User: How does an antibody grip a surface where greasy side chains sit among charges of both signs? The target is Gar1, an H/ACA RNA-protein complex protein from Acidianus.

Target: MTKINTFYLGTFYKQVLEDKWLIKASRDVDYTRHDPIGRIVLDSKGNRVGKVIDVIGNVQNPYALVIPITPSPPKGELYVEFPQRSKKVRRDRR

Starting Fv: VH: QVQLVESGPEMRKPGESLKISCKTSGYTFTNYLIAWVRQLPGKGLQWMGIINPKDGTARYHPSVQGHVTMSTDSSLTTAYLQWSSLKASDTGIYYCARGPDEKYYVGEYRSWGQGTLVTVSS VL: DIQLTQSPDSLAVSLGERATINCKSSQSLFHERMDSSNLAWYQHKSGQPPKLLFFWVDLRLSGVSDRFSGSGSGTDFTLTIDNLQAEDVALYYCQHETRYTTNFGQGTKLEIK

Folding the sequences together gives this model.
């Protein structure tokens, strides 16, 4: 079974291009350790709400750019999911 | 919120010209590309091309290159599809759709017009 | 040029059963930076414009029933509709979008058996 890890992304900061979201962390994050680009975004209830398409700003003050699947930005903290890769690749092919 | 409203049905004879429109609202017109997709009788959806309203740059599917012209009018937040000389084989339904954003080019066609029926017959 | 081939061209499925629609691309659609394939699914009902169901393979829009699921990677993709309802009768299209062009599959007609 593939294990899904989640990591803090931030909270809704503002809308850009009318239907894209900028997400800003309210506490320290290190996107270089867990690069959110390409990851699925989850709300605080674990529901999928979008996908990270870019990271802008700098390492000390990054923003995540998200393409959403919901009409309104979620309230509260947002997370990204990372699948934990299994070293037993052949087993999963069955 | 986002709406694309196309002009009404058209009837023409072969060789005649036609310009149909796609009026947009609910977003900043120049932030997104506008695509045209048609459905000919007995056929599936066919992408015809896409235009960037910010600079007027257009790309056409080879099957319609040189046969149709795409344009926009930002003051009217409207996209246009036009023929200088229609063919009977142009008969079909023509949809406009809001394409990807012009900055990241990441997006899918979430908002569509209702379709314009174009009938070309003698 | 990337070609999308759907199968079957049409199918009939009993109410409450599972419908499966396949899409195969002539080239890999995998985008490494996005860790997914740029493949979308549309529903097209008679008299209505096309409706986007999924993008990036399995990212379902919030207004789409959870009976619908998308899967696949690389060149092989699947749209699955569980517990088929009468309202699901439509044409279904897979789509690949690039910065410059878009291609649709030929479509799959779904009917109630």
């Amino acid at each position: 079974m593939t294990k899904i890890n989640t990591f803090y992304l931030g909270t809704f900061y503002k809308q850009v291009l009318e239907d894209k979201w900028l997400i800003k962390a309210s506490r320290d994050v290190d996107y270089t350790r867990h690069d959110p680009i390409g990851r699925i975004v989850l709300d605080s209830k674990g529901n999928r709400v979008g996908k990270v398409i870019d990271v802008i700003g700098n390492v000390q003050n990054p923003y995540a750019l998200v393409i959403p699947i919901t009409p309104s930005p979620p309230k509260g903290e947002l997370y990204v999911e990372f699948p934990q890769r299994s070293k037993k690749v052949r087993r999963d092919r069955r | 919120q986002v709406q694309l409203v196309e002009s009404g049905p058209e009837m023409r004879k072969p060789g005649e010209s036609l310009k149909i429109s796609c009026k947009t609202s609910g977003y900043t017109f120049t932030n997104y590309l506008i695509a045209w997709v048609r459905q000919l009788p007995g056929k599936g959806l066919q992408w015809m091309g896409i235009i960037n309203p910010k600079d007027g740059t257009a790309r056409y599917h080879p099957s319609v290159q040189g046969h149709v012209t795409m344009s926009t009018d930002s003051s009217l937040t409207t996209a246009y599809l036009q023929w200088s000389s229609l063919k009977a084989s142009d008969t079909g339904i023509y949809y406009c759709a809001r394409g990807p954003d012009e900055k990241y080019y990441v997006g899918e066609y979430r908002s569509w017009g209702q379709g314009t029926l174009v009938t070309v017959s003698s | 040029d990337i070609q999308l081939t759907q199968s079957p061209d049409s199918l009939a499925v009993s109410l409450g059963e599972r419908a499966t629609i396949n899409c195969k691309s002539s080239q890999s659609l995998f985008h490494e930076r996005m860790d997914s394939s740029n493949l979308a699914w549309y529903q097209h009902k008679s008299g209505q414009p096309p409706k986007l169901l999924f993008f990036w393979v399995d990212l379902r829009l919030s207004g789409v029933s959870d009976r619908f699921s998308g899967s696949g990677s690389g060149t092989d993709f699947t749209l699955t509709i569980d517990n088929l309802q009468a309202e699901d009768v439509a044409l279904y299209y897979c789509q690949h979008e690039t910065r410059y062009t878009t291609n649709f599959g030929q479509g799959t007609k779904l009917e109630i058996k």

Reply: It has to cover nonpolar patches without stranding charged groups away from water. The structures and binding effects here are all computed, not measured. Each mutant is compared with the running best, initially the starting Fv. Numbering is sequential along each chain; H: and L: mark the antibody's heavy and light chains, and unprefixed residues are the target's.

User: H:Tyr104, in CDR-H3, rests against Leu17, Asp54 and Leu65. Does H:Y104K strengthen binding?

Reply: No, predicted binding gets weaker. Lysine finds no lasting partner, even with Asp54 nearby, so the ring's cover of the leucines probably matters.

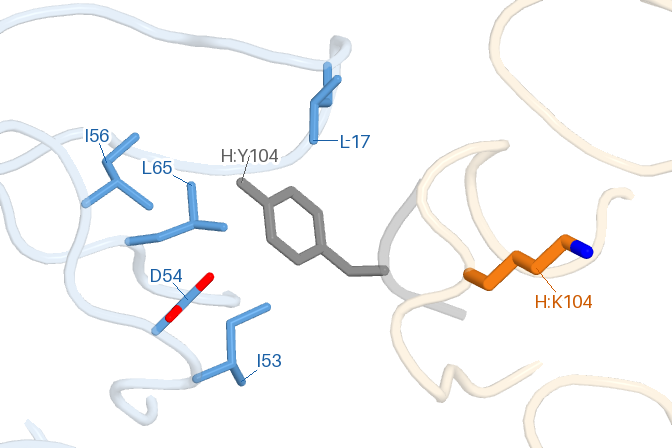
H:Y104K near Leu17, Asp54 and Leu65, with the old side chain gray, the new one orange and target residues blue. These views use one predicted model apiece and draw its polar contacts as dashes; a bond that most other predictions lack is treated as absent in the text.

User: In the same loop, H:Val106 touches Ile53. With H:V106D, is binding tightened or loosened?

Reply: Loosened, by the look of the model. Aspartate lies against Ile67, a likely costly setting for a charge, and some CDR-H1 contacts disappear.

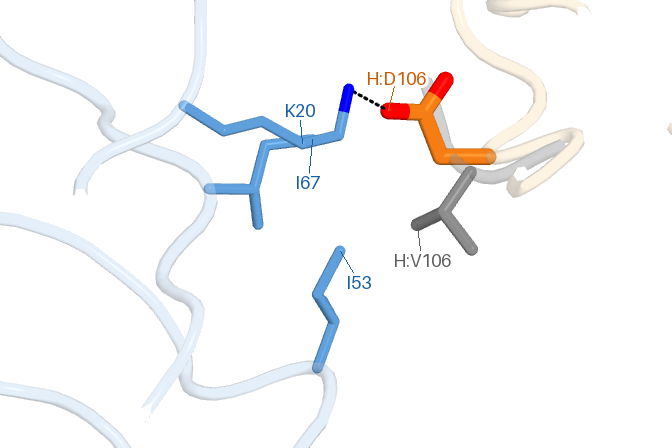
H:V106D with Lys20, Ile53 and Ile67.

User: L:Arg60, in CDR-L2, only grazes Ile69. Does L:R60Y do anything at all?

Reply: Yes, it greatly weakens predicted binding. No reliable bound arrangement emerges, and so faint an original contact doesn't explain why.

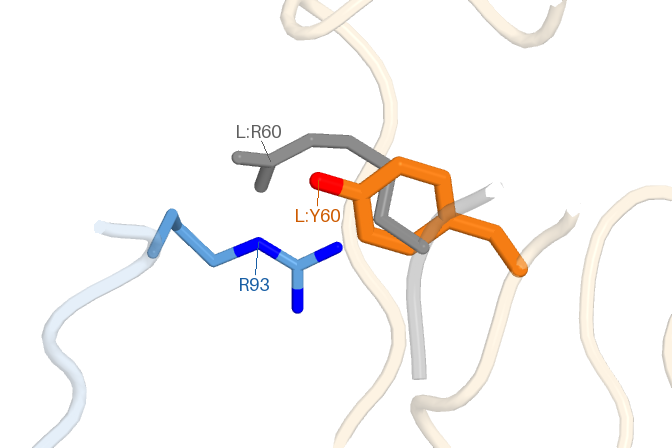
L:R60Y with Arg93.

User: Nearby L:Ser62 hydrogen-bonds to Ile69's backbone and touches Thr70. Does L:S62Y strengthen binding?

Reply: No, computed binding stays about the same. Tyrosine keeps the backbone-to-backbone bond and leans on Pro71, perhaps offsetting the loss of serine's other contacts.

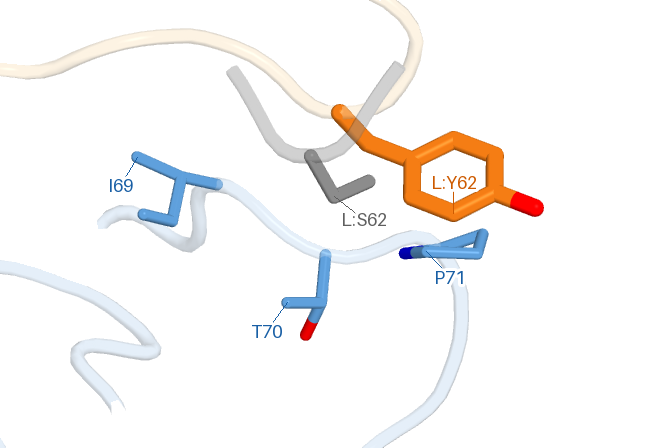
L:S62Y with Ile69, Thr70 and Pro71.

User: H:Thr28, in CDR-H1, hydrogen-bonds to Glu18. Does H:T28F tighten or loosen things?

Reply: Seemingly neither, in the prediction. Phenylalanine bonds to Glu18 through its own backbone, so the hydroxyl appears dispensable.

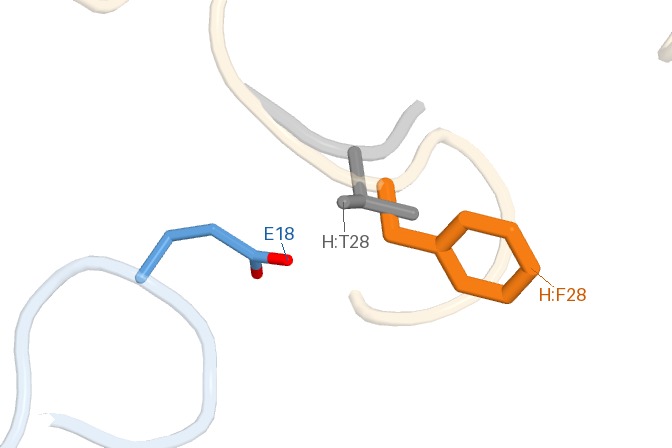
H:T28F with Glu18.

User: L:Arg33, in CDR-L1, touches Ile37 and forms a salt bridge with Asp54. Does L:R33Y have any effect?

Reply: Yes, predicted binding is much weaker. The model cannot place the antibody with confidence, plausibly because tyrosine offers Asp54 no countercharge.

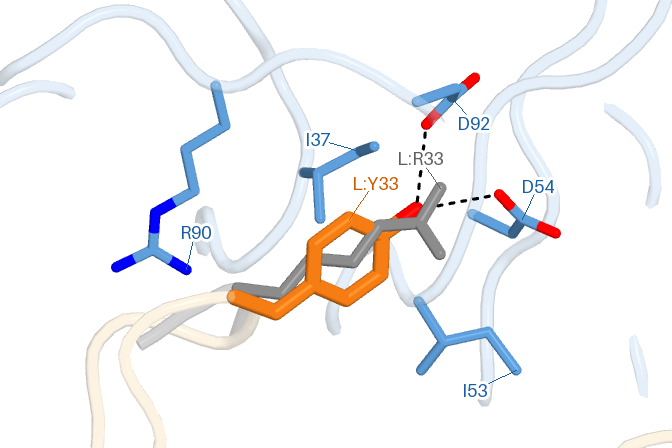
L:R33Y with Ile37, Ile53 and Asp54.

User: Back at H:Val106, beside Ile53, does H:V106L strengthen binding?

Reply: No, modelled binding stays about the same. Leucine merely brushes Lys20 and Ile53. Set beside the aspartate mutant, this suggests that staying nonpolar matters more here than a snug fit.

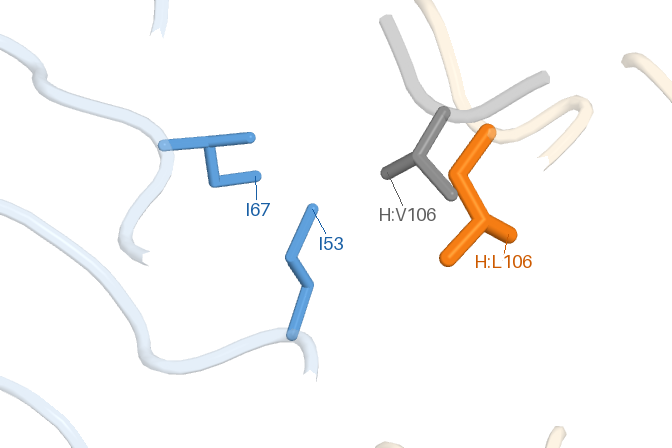
H:V106L with Ile53 and Ile67.

User: L:R33F also replaces the arginine that meets Ile37 and Asp54. Is binding tightened or loosened?

Reply: Greatly loosened, the model suggests, again without a trustworthy complex. Both rings fare alike, pointing to a need for arginine's charge or flexible reach.

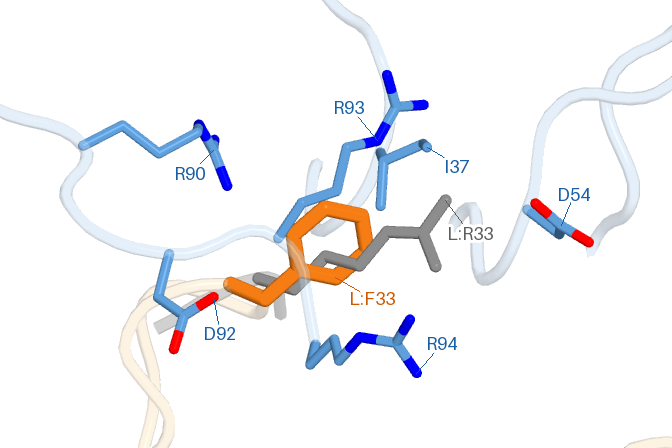
L:R33F with Ile37 and Asp54.

User: H:Arg110, in CDR-H3, hydrogen-bonds to Pro68's backbone. Does H:R110V do anything to binding?

Reply: Yes, it sharply weakens predicted binding, and the docking becomes uncertain. Valine's short side chain cannot donate a hydrogen bond, which probably removes an anchor.

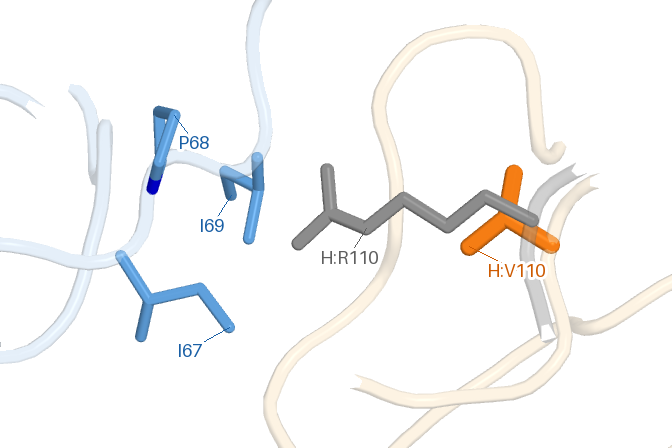
H:R110V with Ile67, Pro68 and Ile69.

User: L:Ser36, in CDR-L1, makes only glancing contact with Lys51. Does L:S36L strengthen binding?

Reply: No, binding is expected to be far weaker, with no dependable structure for the pair. The contacts don't account for this, though leucine might crowd the loop.

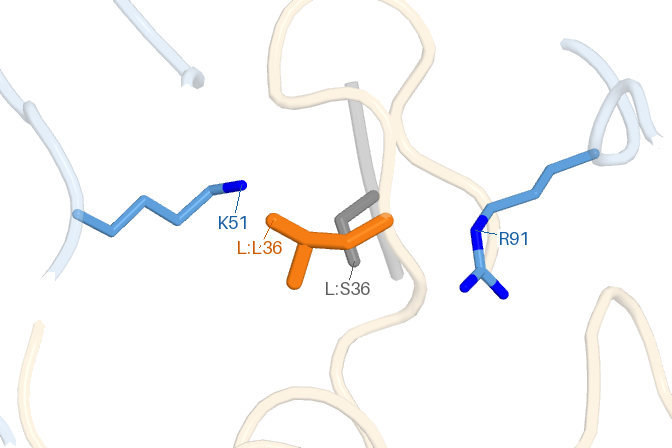
L:S36L with Lys51 and Arg91.

User: In that loop, L:Met34 lies against Lys51 and Ile53, and its backbone hydrogen-bonds to Lys51. Does L:M34F tighten or loosen binding?

Reply: It loosens it, going by the prediction. Phenylalanine keeps the backbone bond and Ile53, but rests on Gly38 instead of Lys51. A rigid ring may follow this surface less well than flexible methionine.

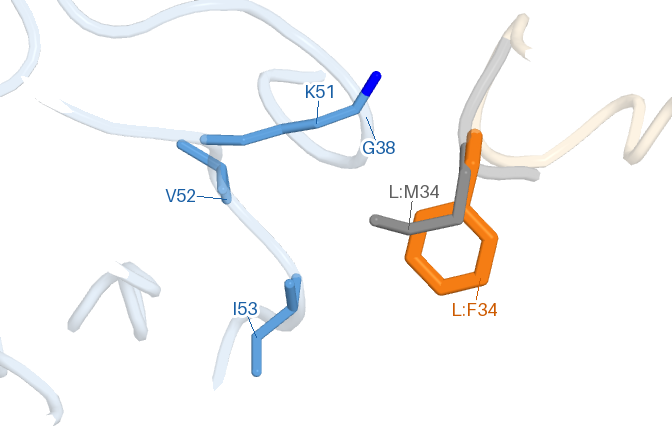
L:M34F with Gly38, Lys51 and Ile53.

User: The framework residue L:Phe55 covers Ile67 and Ile69. Does L:F55M change anything?

Reply: Not really, it's computed to be neutral. Methionine reaches both isoleucines, so an aromatic ring seems unnecessary.

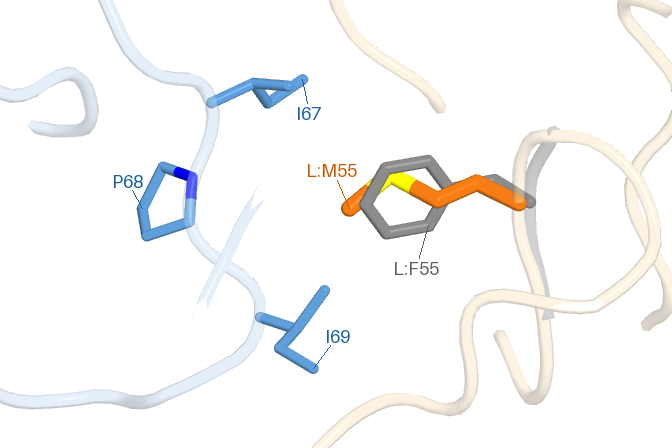
L:F55M with Ile67, Pro68 and Ile69.

User: H:Asn31, in CDR-H1, touches Leu17 and hydrogen-bonds to Glu18. Does H:N31Q strengthen binding?

Reply: No, predicted binding gets weaker. Glutamine still touches Leu17 but loses the Glu18 bond, and H:Asp101 slips off Leu17. The extra methylene probably puts the amide out of position.

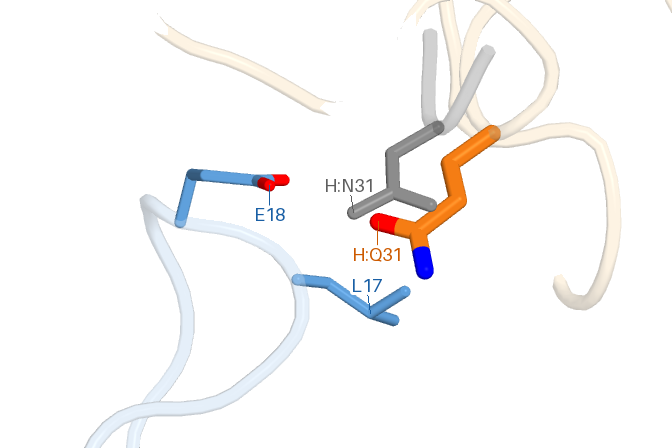
H:N31Q with Leu17 and Glu18.

User: L:Asp35, in CDR-L1, lies against Arg39 and forms a salt bridge with it. With L:D35L, is binding tightened or loosened?

Reply: Tightened, by the look of the model, and this mutant becomes the running best. Leucine settles on Gly38 and Arg39, while L:Arg33 gains a hydrogen bond to Ile53's backbone. A salt bridge must repay the cost of shedding water, so nonpolar contact may be worth more here.

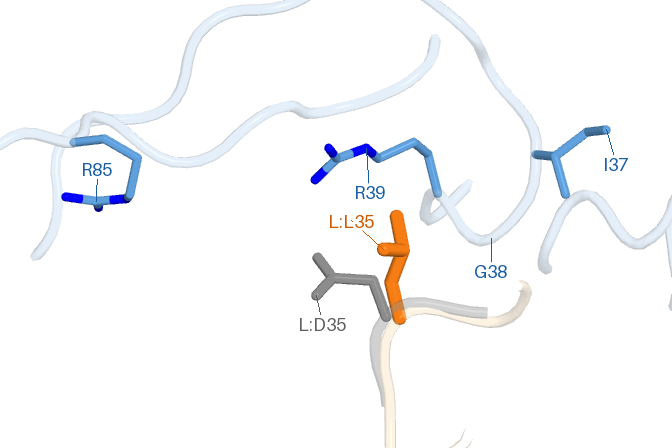
L:D35L with Ile37, Gly38 and Arg39.

User: H:Tyr32, in CDR-H1, hydrogen-bonds to Asp19, Lys20 and Leu17's backbone. On top of L:D35L, does H:Y32K do anything?

Reply: Yes, it strengthens predicted binding, so the running best now carries both replacements. Lysine lies along Glu18 and forms a salt bridge with Asp19. That pairing likely outweighs the lost hydrogen bonds and the nearby positive charge of Lys20.

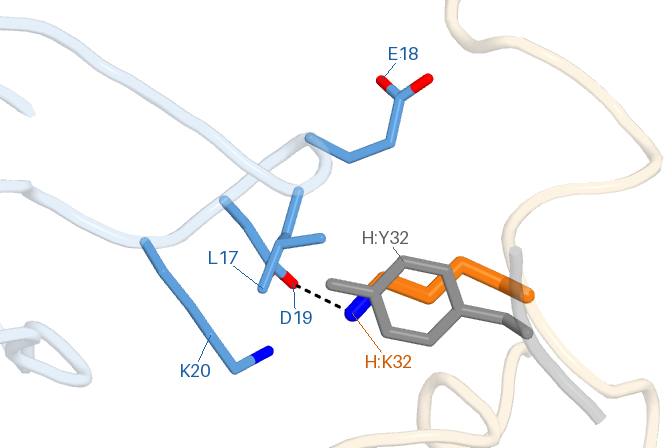
H:Y32K with Leu17, Glu18, Asp19 and Lys20.

User: H:Arg110 still bonds to Pro68's backbone. Does H:R110Q strengthen binding?

Reply: No, modelled binding falls below the running best. Glutamine holds no lasting contact, and L:Trp56 comes away from Ile53 and Ile67. With valine also unfavorable, arginine's length and charged tip appear important.

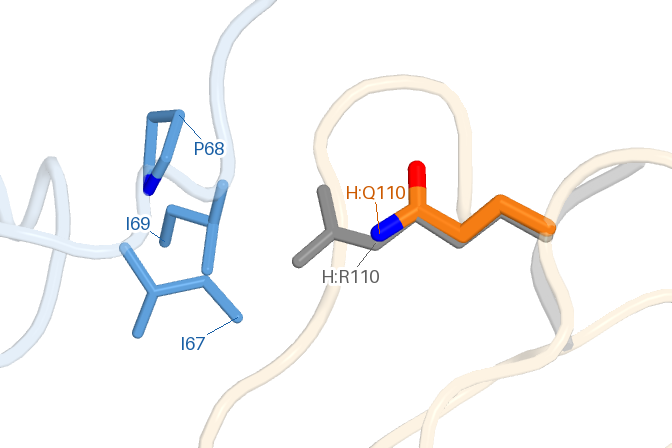
H:R110Q with Ile67, Pro68 and Ile69.

User: L:Leu59, in CDR-L2, sits against Lys51 and Ile69. Does L:L59Y tighten or loosen binding?

Reply: It loosens it greatly, according to the prediction. Tyrosine keeps both contacts and adds Ile40, but L:Ser62 loses a hydrogen bond to Ile69's backbone. The larger ring may nudge the loop aside, though the contacts hardly explain so large a drop.

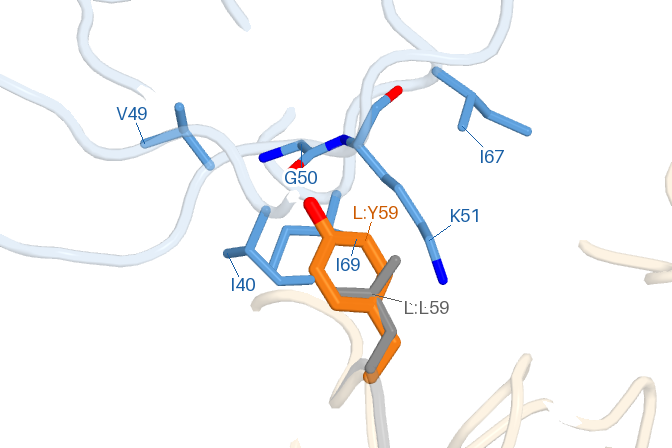
L:L59Y with Ile40, Lys51 and Ile69.

User: Returning to L:Phe55, over Ile67 and Ile69, does L:F55L do anything at all?

Reply: Not really, it's predicted to be neutral, so the running best stands. Leucine only skims Ile67, and L:Trp56 loses its hold on Ile53 and Ile67. As with methionine, the exact nonpolar shape seems to matter little.

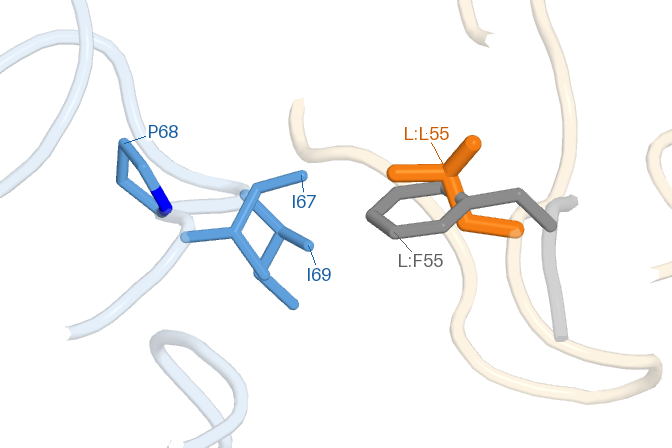
L:F55L with Ile67, Pro68 and Ile69.

User: Which design comes out best overall?

Reply: L:D35L/H:Y32K, which is predicted to bind far better than the starting Fv, with a confidently modelled interface.

Final Fv: VH: QVQLVESGPEMRKPGESLKISCKTSGYTFTNKLIAWVRQLPGKGLQWMGIINPKDGTARYHPSVQGHVTMSTDSSLTTAYLQWSSLKASDTGIYYCARGPDEKYYVGEYRSWGQGTLVTVSS VL: DIQLTQSPDSLAVSLGERATINCKSSQSLFHERMLSSNLAWYQHKSGQPPKLLFFWVDLRLSGVSDRFSGSGSGTDFTLTIDNLQAEDVALYYCQHETRYTTNFGQGTKLEIK

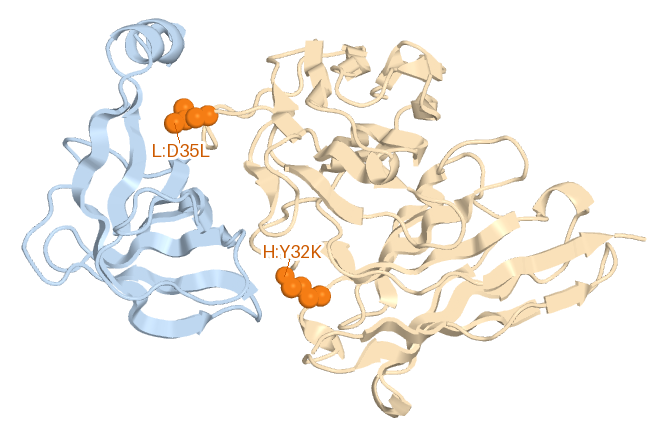
The whole final complex, with the target pale blue, the antibody pale orange and the side chains that differ from the start as orange spheres.

User: So what does this target want from a binder?

Reply: The predictions favor well-placed positive charges alongside nonpolar cover. They favor lysine at H:32, joining H:Arg98 at Asp19, arginine at L:33 for Asp54, and arginine at H:110 for Pro68's backbone. Asparagine at H:31 suits Glu18 better than the longer glutamine.

For cover, they favor tyrosine at H:104 over Leu17 and Leu65, methionine at L:34 against Ile53, and leucine at L:59 between Lys51 and Ile69. At L:35, leucine beats aspartate even though it faces Arg39. H:106 and L:55 accept other nonpolar side chains, and H:28 and L:62 tolerate rings, probably because their backbones can do the bonding.

They disfavor charges at H:104 and H:106, rings at L:33, L:34 and L:59, and shorter, uncharged side chains at H:110. L:Ser36 and L:Arg60 also look best left alone, despite their faint contact with the target.